Scientist: The surface this nanobody covers is a helical face of the flagellar protein FliT, with acidic side chains next to a hydrophobic patch.

The target is MMKLLTDRMLDRWISRLEKISDDLDDEIGWVCQEMVDTEWRLDRDEHDDEEEHVREQVADLGLREVSLWAQIDRAGLLLQKYTEERERRADLSNHARLSEMAMRGEVPA

The starting nanobody is QVQLQESGGGLVQAGGSLRLSCAASGNTRRIKIMGWYRQAPGKEREFVAAIHSSGYTYYADSVKGRFTISRDNAKNTVYLQMNSLKPEDTAVYYCASVSRGYWGQGTQVTVSS

Computed backbone of the complex, before any changes:
Amino acid sequence: MMKLLTDRMLDRWISRLEKISDDLDDEIGWVCQEMVDTEWRLDRDEHDDEEEHVREQVADLGLREVSLWAQIDRAGLLLQKYTEERERRADLSNHARLSEMAMRGEVPA
Amino acid sequence: QVQLQESGGGLVQAGGSLRLSCAASGNTRRIKIMGWYRQAPGKEREFVAAIHSSGYTYYADSVKGRFTISRDNAKNTVYLQMNSLKPEDTAVYYCASVSRGYWGQGTQVTVSS
Repeated sequence: MMKLLTDRMLDRWISRLEKISDDLDDEIGWVCQEMVDTEWRLDRDEHDDEEEHVREQVADLGLREVSLWAQIDRAGLLLQKYTEERERRADLSNHARLSEMAMRGEVPA
Repeated sequence: QVQLQESGGGLVQAGGSLRLSCAASGNTRRIKIMGWYRQAPGKEREFVAAIHSSGYTYYADSVKGRFTISRDNAKNTVYLQMNSLKPEDTAVYYCASVSRGYWGQGTQVTVSS
């Protein structure tokens, strides 16, 4: 699939993946902050009236965290692959251009 | 467009300590999560620890209580303090920008019994 993309399409996909990673990074930050705040309430609350509800909230946030880490890992892997392919294409293009210049005696400084 | 450079690996006796460093350079403004992974010979790479720009930290169960990840925002550097090292911690340790797919070259940590 990736090898069939034009350079412009590949650049567009990299840009979209960067946006996805931006959103995931922000969301995992929020989830982790909420977990800390919720766990702090559990430590400070000596009455157990709300303890079960607070424990359920922490468990739900934990499941969300696991899901977000999986998405973050996937986005990172895709970005690595697409960026490596884009760099490979740019490197091949530069080598071809420099080789043509050298054959013509136009070696750049 | 981001370079990650690890340092601080080496040989240490079981029970000893090492501190790994990872300096990030280049266009780092989108990097919010930095982490450490490790790979022992013949094994798959495994997660060790990560730190979010908010300060929140994550650890693999196998290193909790022994390893501490931290960052120095002024230096764009992330650290892994490894205490109470065990022979099973022997691996190549890689620094990574987890959500961006940038990786360092790795630094060897060897823990002798």

How do they meet?

Colleague: Every structure and binding outcome here is computed, and none is measured. Numbering sequentially along each chain, the nanobody's Arg30, Lys32 and Arg100 form salt bridges within the target's acidic stretch of Glu18, Asp22, Asp25 and Asp26. The nanobody's Ile33 and Tyr58 rest against target Trp69.

Scientist: What happens if the nanobody takes the swaps Tyr58 to Ile, Val98 to Thr and Ser99 to Ala?

Colleague: Predicted affinity decreases sharply, and no reliable pose emerges. Ala lacks the hydroxyl that Ser99 offers target Asp25, and Ile replaces a ring lying on target Cys32 and Trp69. Either could matter.

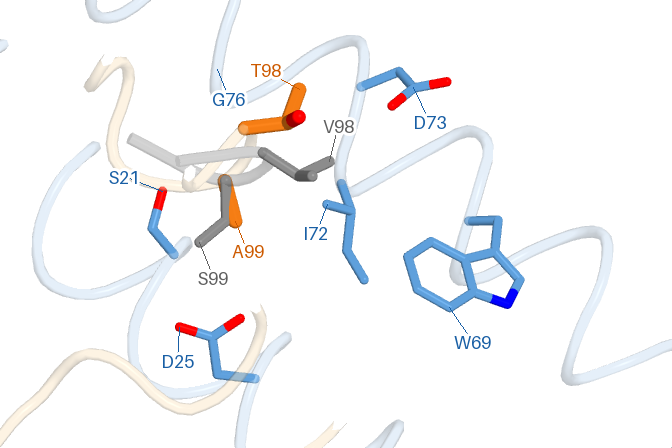
Ser99 to Ala and Val98 to Thr near target Ser21, Asp25 and Trp69, with old side chains gray, new ones orange and target residues blue. Each close-up shows one of several predicted models, with close polar atoms joined by dashes; only those that persist from model to model count as bonds in the text.

Scientist: And His52 to Tyr, Val98 to Tyr and Arg100 to Asn?

Colleague: A large predicted loss, with the placement uncertain. In the start, His52 in CDR2 hydrogen-bonds to the backbone of target Asp25, and Val98 in CDR3 grazes target Trp69 and Ile72. Tyrosines may be too bulky there.

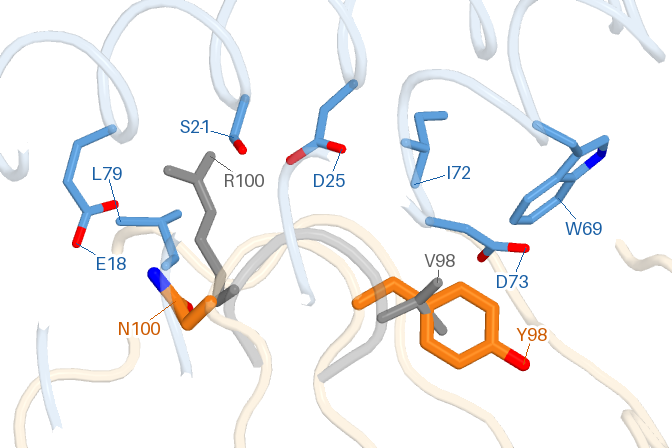
Arg100 to Asn and Val98 to Tyr, overlaid on the earlier pose near target Glu18, Asp25 and Ile72.

Scientist: How does a candidate with Tyr56 to Gly, Tyr58 to Gln and Arg100 to His fare?

Colleague: Predicted binding is reduced. His100 hydrogen-bonds to target Asp22 but makes none of arginine's salt bridges. In CDR2, both replacements lose touch with target Cys32, although Gln58 still meets Trp69.

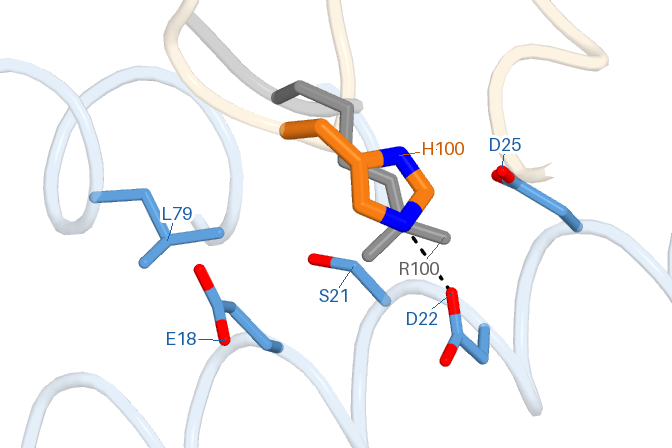
Arg100 to His near target Glu18, Asp22 and Asp25.

Scientist: What about Ile33 to Ser, Tyr58 to Leu and Arg100 to Tyr?

Colleague: The calculation disfavors it. Tyr100 lies against target Ser21 and Asp22, and Leu58 still reaches target Trp69. Ser33 in CDR1 hydrogen-bonds to target Asp25 but gives up isoleucine's hydrophobic contact with Trp69, possibly a poor trade.

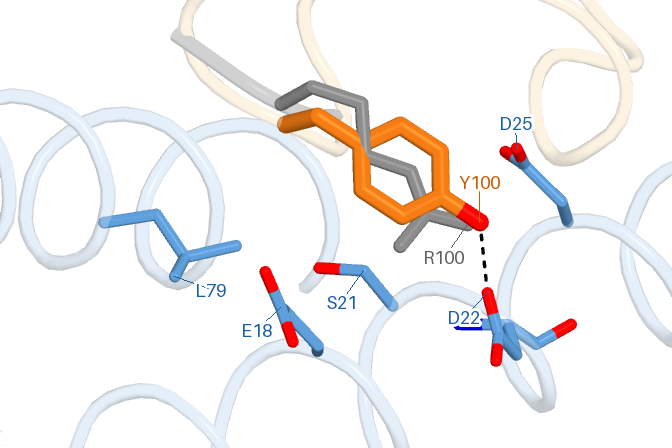
Arg100 to Tyr near target Ser21 and Asp22.

Scientist: Suppose we take Ser54 to Gly, Tyr58 to His and Arg100 to Phe.

Colleague: Predicted affinity increases, making this the best design so far. Phe100 gives up the salt bridges and lies across target Glu18, Ser21 and Asp22. Even acidic residues have carbon atoms that a ring can cover, which may compensate. His58 stays on target Trp69, position 54 has no steady contact either way, and the nanobody's Ile33 and Tyr37 gain packing on target Ile72 and Asp73, respectively. The swaps share the credit.

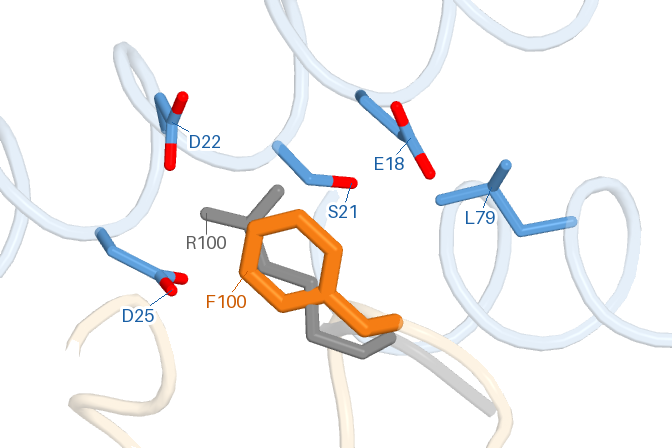
Arg100 to Phe near target Glu18, Ser21 and Asp22.

Scientist: From that design, what do Lys32 to Arg, Ile33 to Phe and Phe100 to Tyr do?

Colleague: They greatly reduce predicted binding. Arg32 keeps the salt bridge to target Asp26, and Tyr100 hydrogen-bonds to Asp22. Phe33 touches target Ile28 and Trp69 but leaves Asp25 and Ile72, while the nanobody's Tyr37 loses target Asp73. The larger CDR1 residues may disturb the fit.

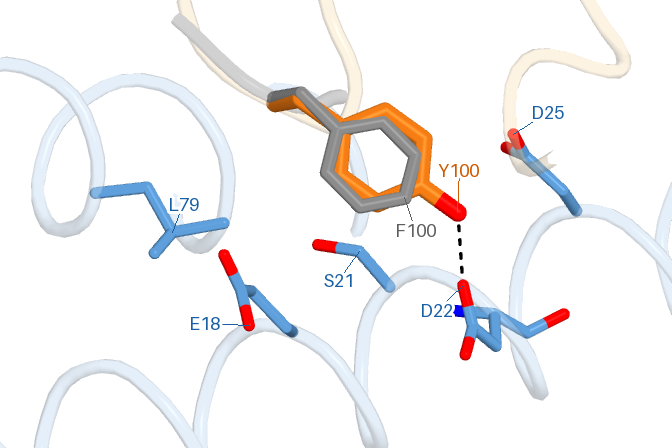
Phe100 to Tyr near target Ser21, Asp22 and Leu79.

Scientist: How about Arg30 to Thr, Tyr56 to Arg and His58 to Phe?

Colleague: That is strongly disfavored by the calculation, which cannot place the nanobody with confidence. The swaps remove Arg30's charge opposite target Glu18 and Asp22, and Tyr56's ring on target Gly29, Cys32 and Gln33. The cause remains unclear.

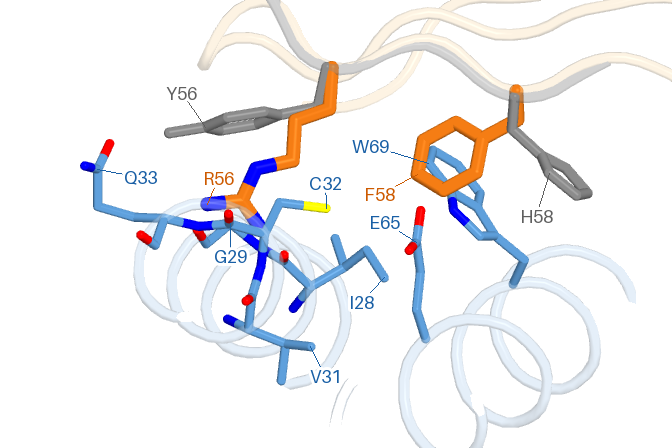
Tyr56 to Arg and His58 to Phe, overlaid on the earlier pose near target Cys32, Gln33 and Trp69.

Scientist: And Ala50 to Met, Tyr56 to Phe and Phe100 to Pro?

Colleague: Predicted affinity decreases steeply, and the pose moves. Met50 reaches beyond target Trp69 to Ile72 and Asp73, Phe56 loses the hydrogen bond to target Gln33, and Pro100 makes no lasting contact. Methionine's extra reach may be displacing the nanobody.

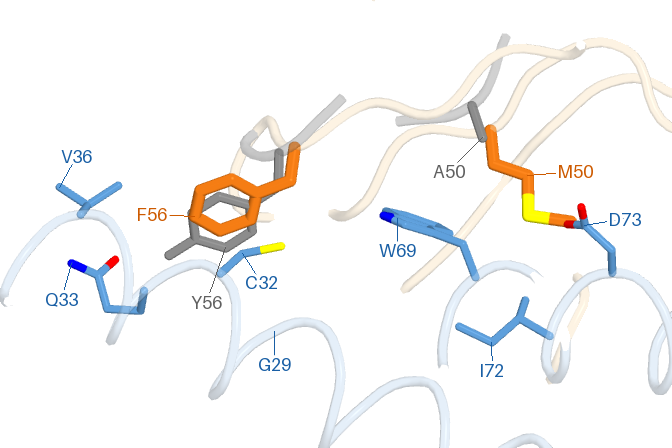
Tyr56 to Phe and Ala50 to Met near target Cys32, Gln33 and Trp69.

Scientist: What comes of Ile31 to Leu, Ile33 to Val and Tyr56 to Gly?

Colleague: A predicted gain, so all three carry forward in the best design so far. Val33 keeps target Asp25 and Trp69, and the nanobody's Val98 takes over the packing on target Ile72. Position 31 has no steady contact before or after, and Gly56 only brushes the target. Trimming side chains may allow closer seating, but the contacts don't clearly explain the gain.

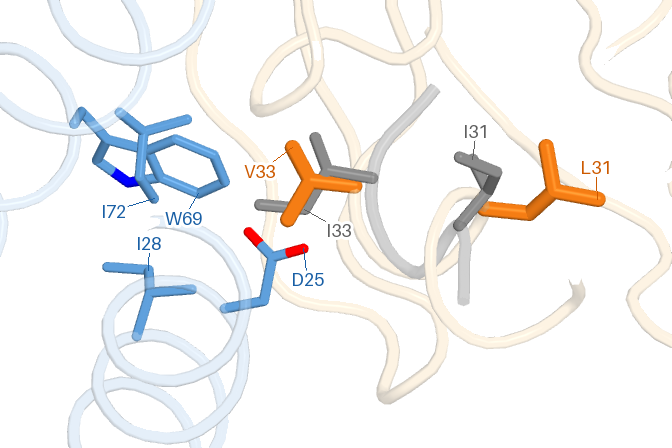
Ile33 to Val and Ile31 to Leu, with target Asp25, Trp69 and Ile72.

Scientist: On that background, how do Ala50 to Gln, Thr57 to Lys and Gly101 to Ser fare?

Colleague: Predicted binding is much reduced. Gln50 still meets target Trp69, Lys57 only skims it, and Ser101 adds a hydrogen bond to target Thr83. However, the nanobody's Ser99 loses its bond to target Ser21, and Phe100 leaves target Glu18, suggesting that CDR3 sits less well.

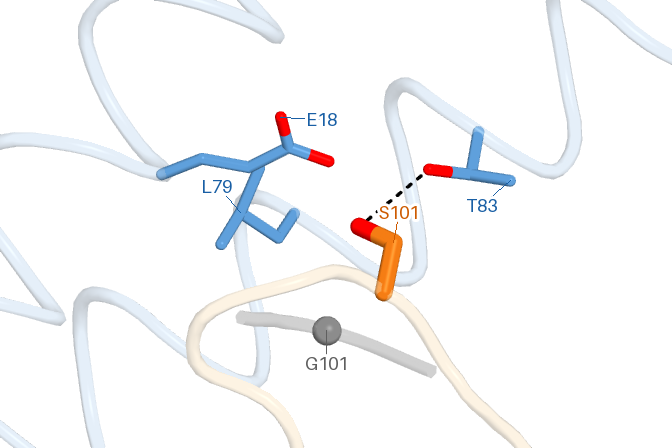
Gly101 to Ser near target Leu79 and Thr83, with the old binder overlaid on the new pose.

Scientist: What about Arg29 to His, His52 to Asn and Phe100 to Asn?

Colleague: Predicted affinity decreases. Position 29 has little contact to lose. Asn52 keeps the backbone bond to target Asp25 and also bonds its side chain, while Asn100 trades ring packing for a hydrogen bond to target Glu18. The salt bridge from the nanobody's Lys32 to target Asp26 disappears. The new polar contacts apparently don't make up for the losses.

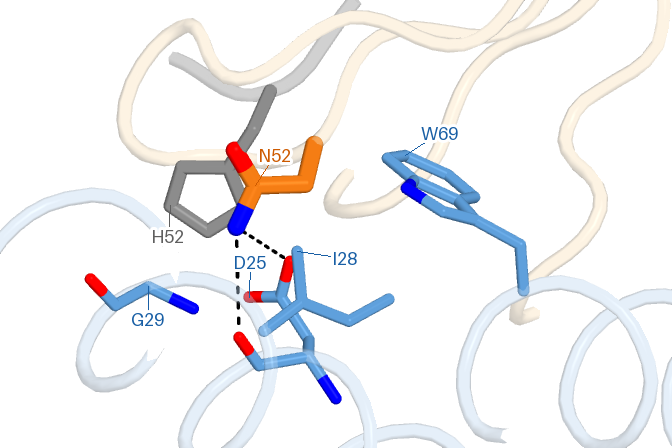
His52 to Asn near target Asp25, Ile28 and Trp69.

Scientist: And Arg30 to Tyr, Lys32 to Tyr and Phe100 to Gly?

Colleague: The predicted loss is large, with no dependable pose. The salt bridges to target Glu18 and Asp26 become impossible and the CDR3 ring is gone, probably leaving too little to hold the acidic helix.

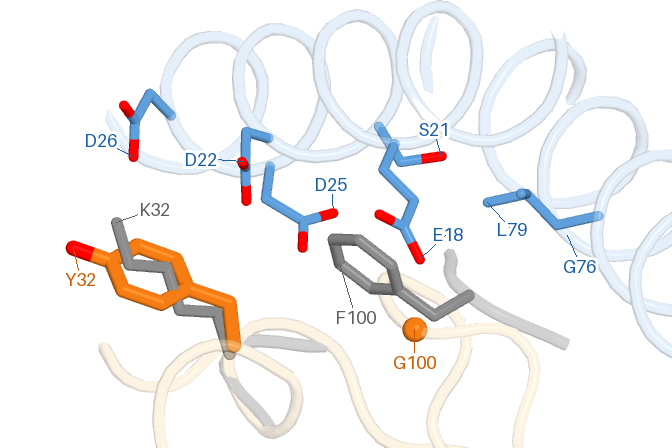
Phe100 to Gly and Lys32 to Tyr, overlaid on the earlier pose near target Glu18, Asp22 and Asp26.

Scientist: What do Ala50 to Pro, Phe100 to Tyr and Tyr102 to Phe give?

Colleague: Predicted binding is essentially unchanged, so the best design so far stays. Compact Pro50 keeps target Trp69, and neither ring at 102 engages the target steadily. Tyr100 covers target Glu18, Ser21 and Leu79 and hydrogen-bonds to Asp22. The earlier losses involving Tyr100 may therefore come from its companion swaps.

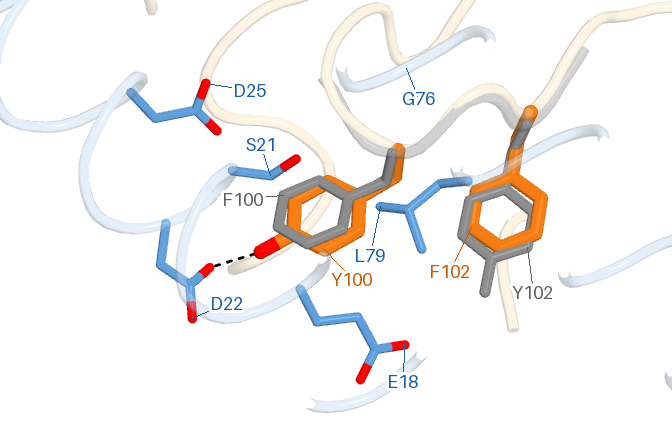
Phe100 to Tyr and Tyr102 to Phe, with target Glu18, Asp22 and Leu79.

Scientist: How about Lys32 to Tyr, Ala50 to Met and Phe100 to Val?

Colleague: The calculation heavily disfavors this candidate, and the nanobody shifts. Met50 stays on target Trp69. Tyr32 rests on target Asp25 but has no charge for Asp26, and Val100 merely grazes target Leu79, seemingly too short to replace the ring.

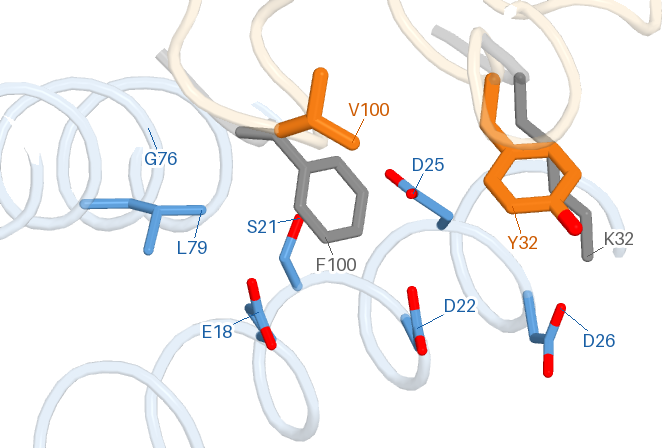
Phe100 to Val and Lys32 to Tyr near target Asp25, Asp26 and Leu79.

Scientist: And Thr57 to Val, Gly101 to Leu and Tyr102 to Gln?

Colleague: Predicted affinity decreases greatly, and the pose is unresolved. None of the original residues makes a firm contact, so lost contacts don't explain it. Gly101 lies near target Gly76 and Gln80, where CDR3 may need glycine's small size or flexibility.

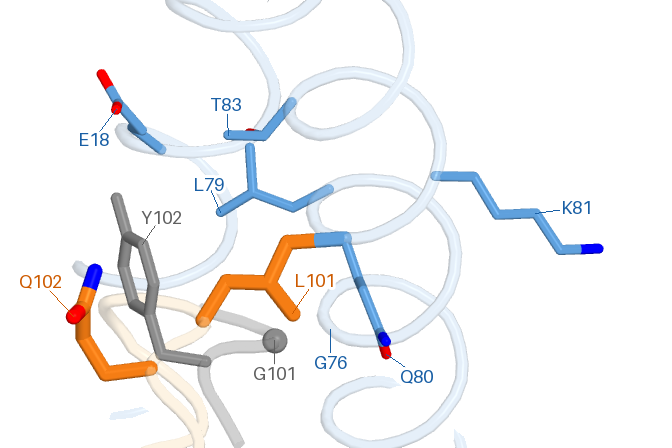
Gly101 to Leu and Tyr102 to Gln, with target Gly76, Leu79 and Gln80.

Scientist: What happens with Arg30 to Leu, His58 to Asn and Tyr102 to Phe?

Colleague: Predicted binding is about the same, and the swaps are not kept. Asn58 still lies against target Trp69, and Phe102 stays off the interface. Leu30 loses the salt bridge to target Glu18, which therefore looks dispensable.

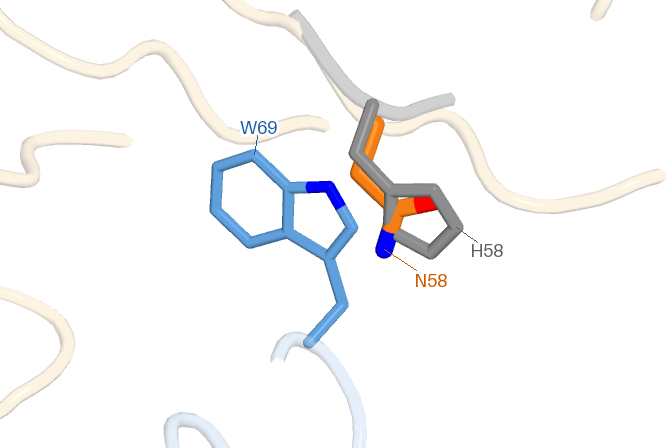
His58 to Asn beside target Trp69.

Scientist: And Arg30 to Ser, His58 to Pro and Ser99 to Gly?

Colleague: A large predicted loss. Ser30 drops that same bridge, and Pro58 hardly reaches target Trp69. Gly99 keeps its backbone bond to target Ser21 but loses serine's bonds to target Asp25 and the Gly76 backbone. Since Leu30 is tolerated, the other two swaps are the likelier causes.

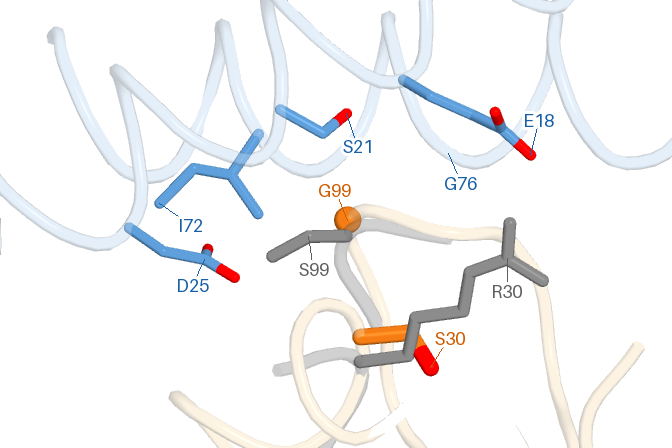
Ser99 to Gly and Arg30 to Ser near target Glu18, Ser21, Asp25 and Gly76.

Scientist: What about His52 to Val, Ser99 to Gly and Phe100 to Leu?

Colleague: Predicted binding is severely reduced, with no trustworthy pose. Val52 and Gly99 lack the side chains that hydrogen-bond to target Asp25, and Leu100 lacks a flat ring for target Glu18, Ser21 and Asp22. Their separate effects cannot be told apart.

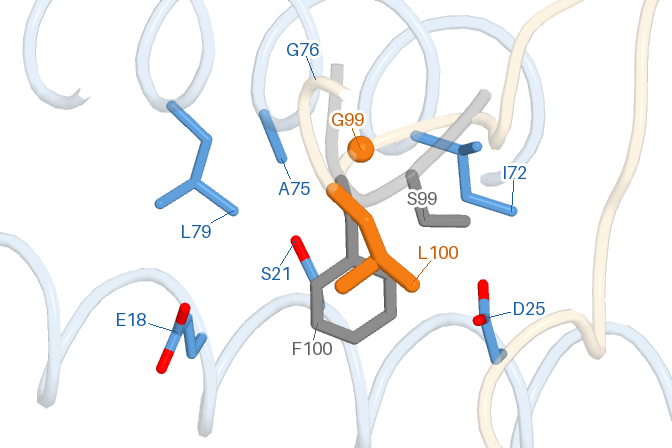
Phe100 to Leu and Ser99 to Gly, overlaid on the earlier pose near target Glu18, Ser21 and Asp25.

Scientist: Which design is best overall?

Colleague: The one combining Ile31 to Leu, Ile33 to Val, Ser54 to Gly, Tyr56 to Gly, Tyr58 to His and Arg100 to Phe. Its predicted binding is far better than the start's, and its interface is confidently modelled.

Its sequence is QVQLQESGGGLVQAGGSLRLSCAASGNTRRLKVMGWYRQAPGKEREFVAAIHSGGGTHYADSVKGRFTISRDNAKNTVYLQMNSLKPEDTAVYYCASVSFGYWGQGTQVTVSS

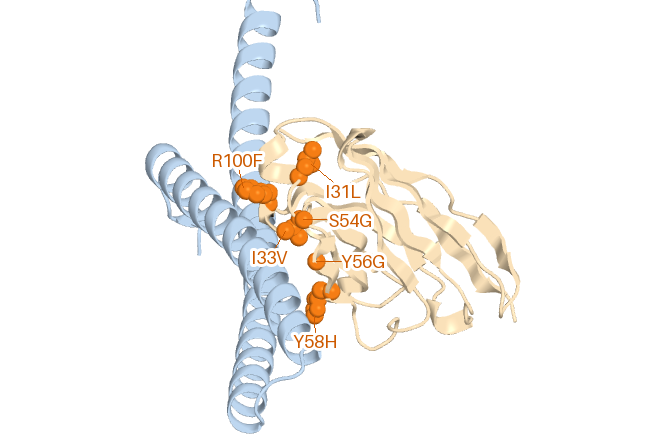
The whole final complex, with the target pale blue, the binder pale orange and side chains that differ from the start as orange spheres.

Scientist: So what does this target want from a binder?

Colleague: With the caution that swaps always come in groups, the predictions favor an aromatic ring at nanobody position 100, Phe or Tyr, over target Glu18, Ser21 and Asp22. They favor Ser99 and His52 hydrogen-bonding to target Asp25, and Lys32 pairing with target Asp26. Around target Trp69 and Ile72, they favor modest side chains: Val33, Ala or Pro at 50, His or Asn at 58, and Val98. Framework Tyr37 adds a hydrogen bond to target Asp73.

The predictions argue against bulk at nanobody positions 33 and 50, replacing Ser99 or Gly101, and trading the ring at 100 for a small or aliphatic residue. Acidic as this surface is, they favor close packing and well-placed hydrogen bonds over a positive partner for every carboxylate.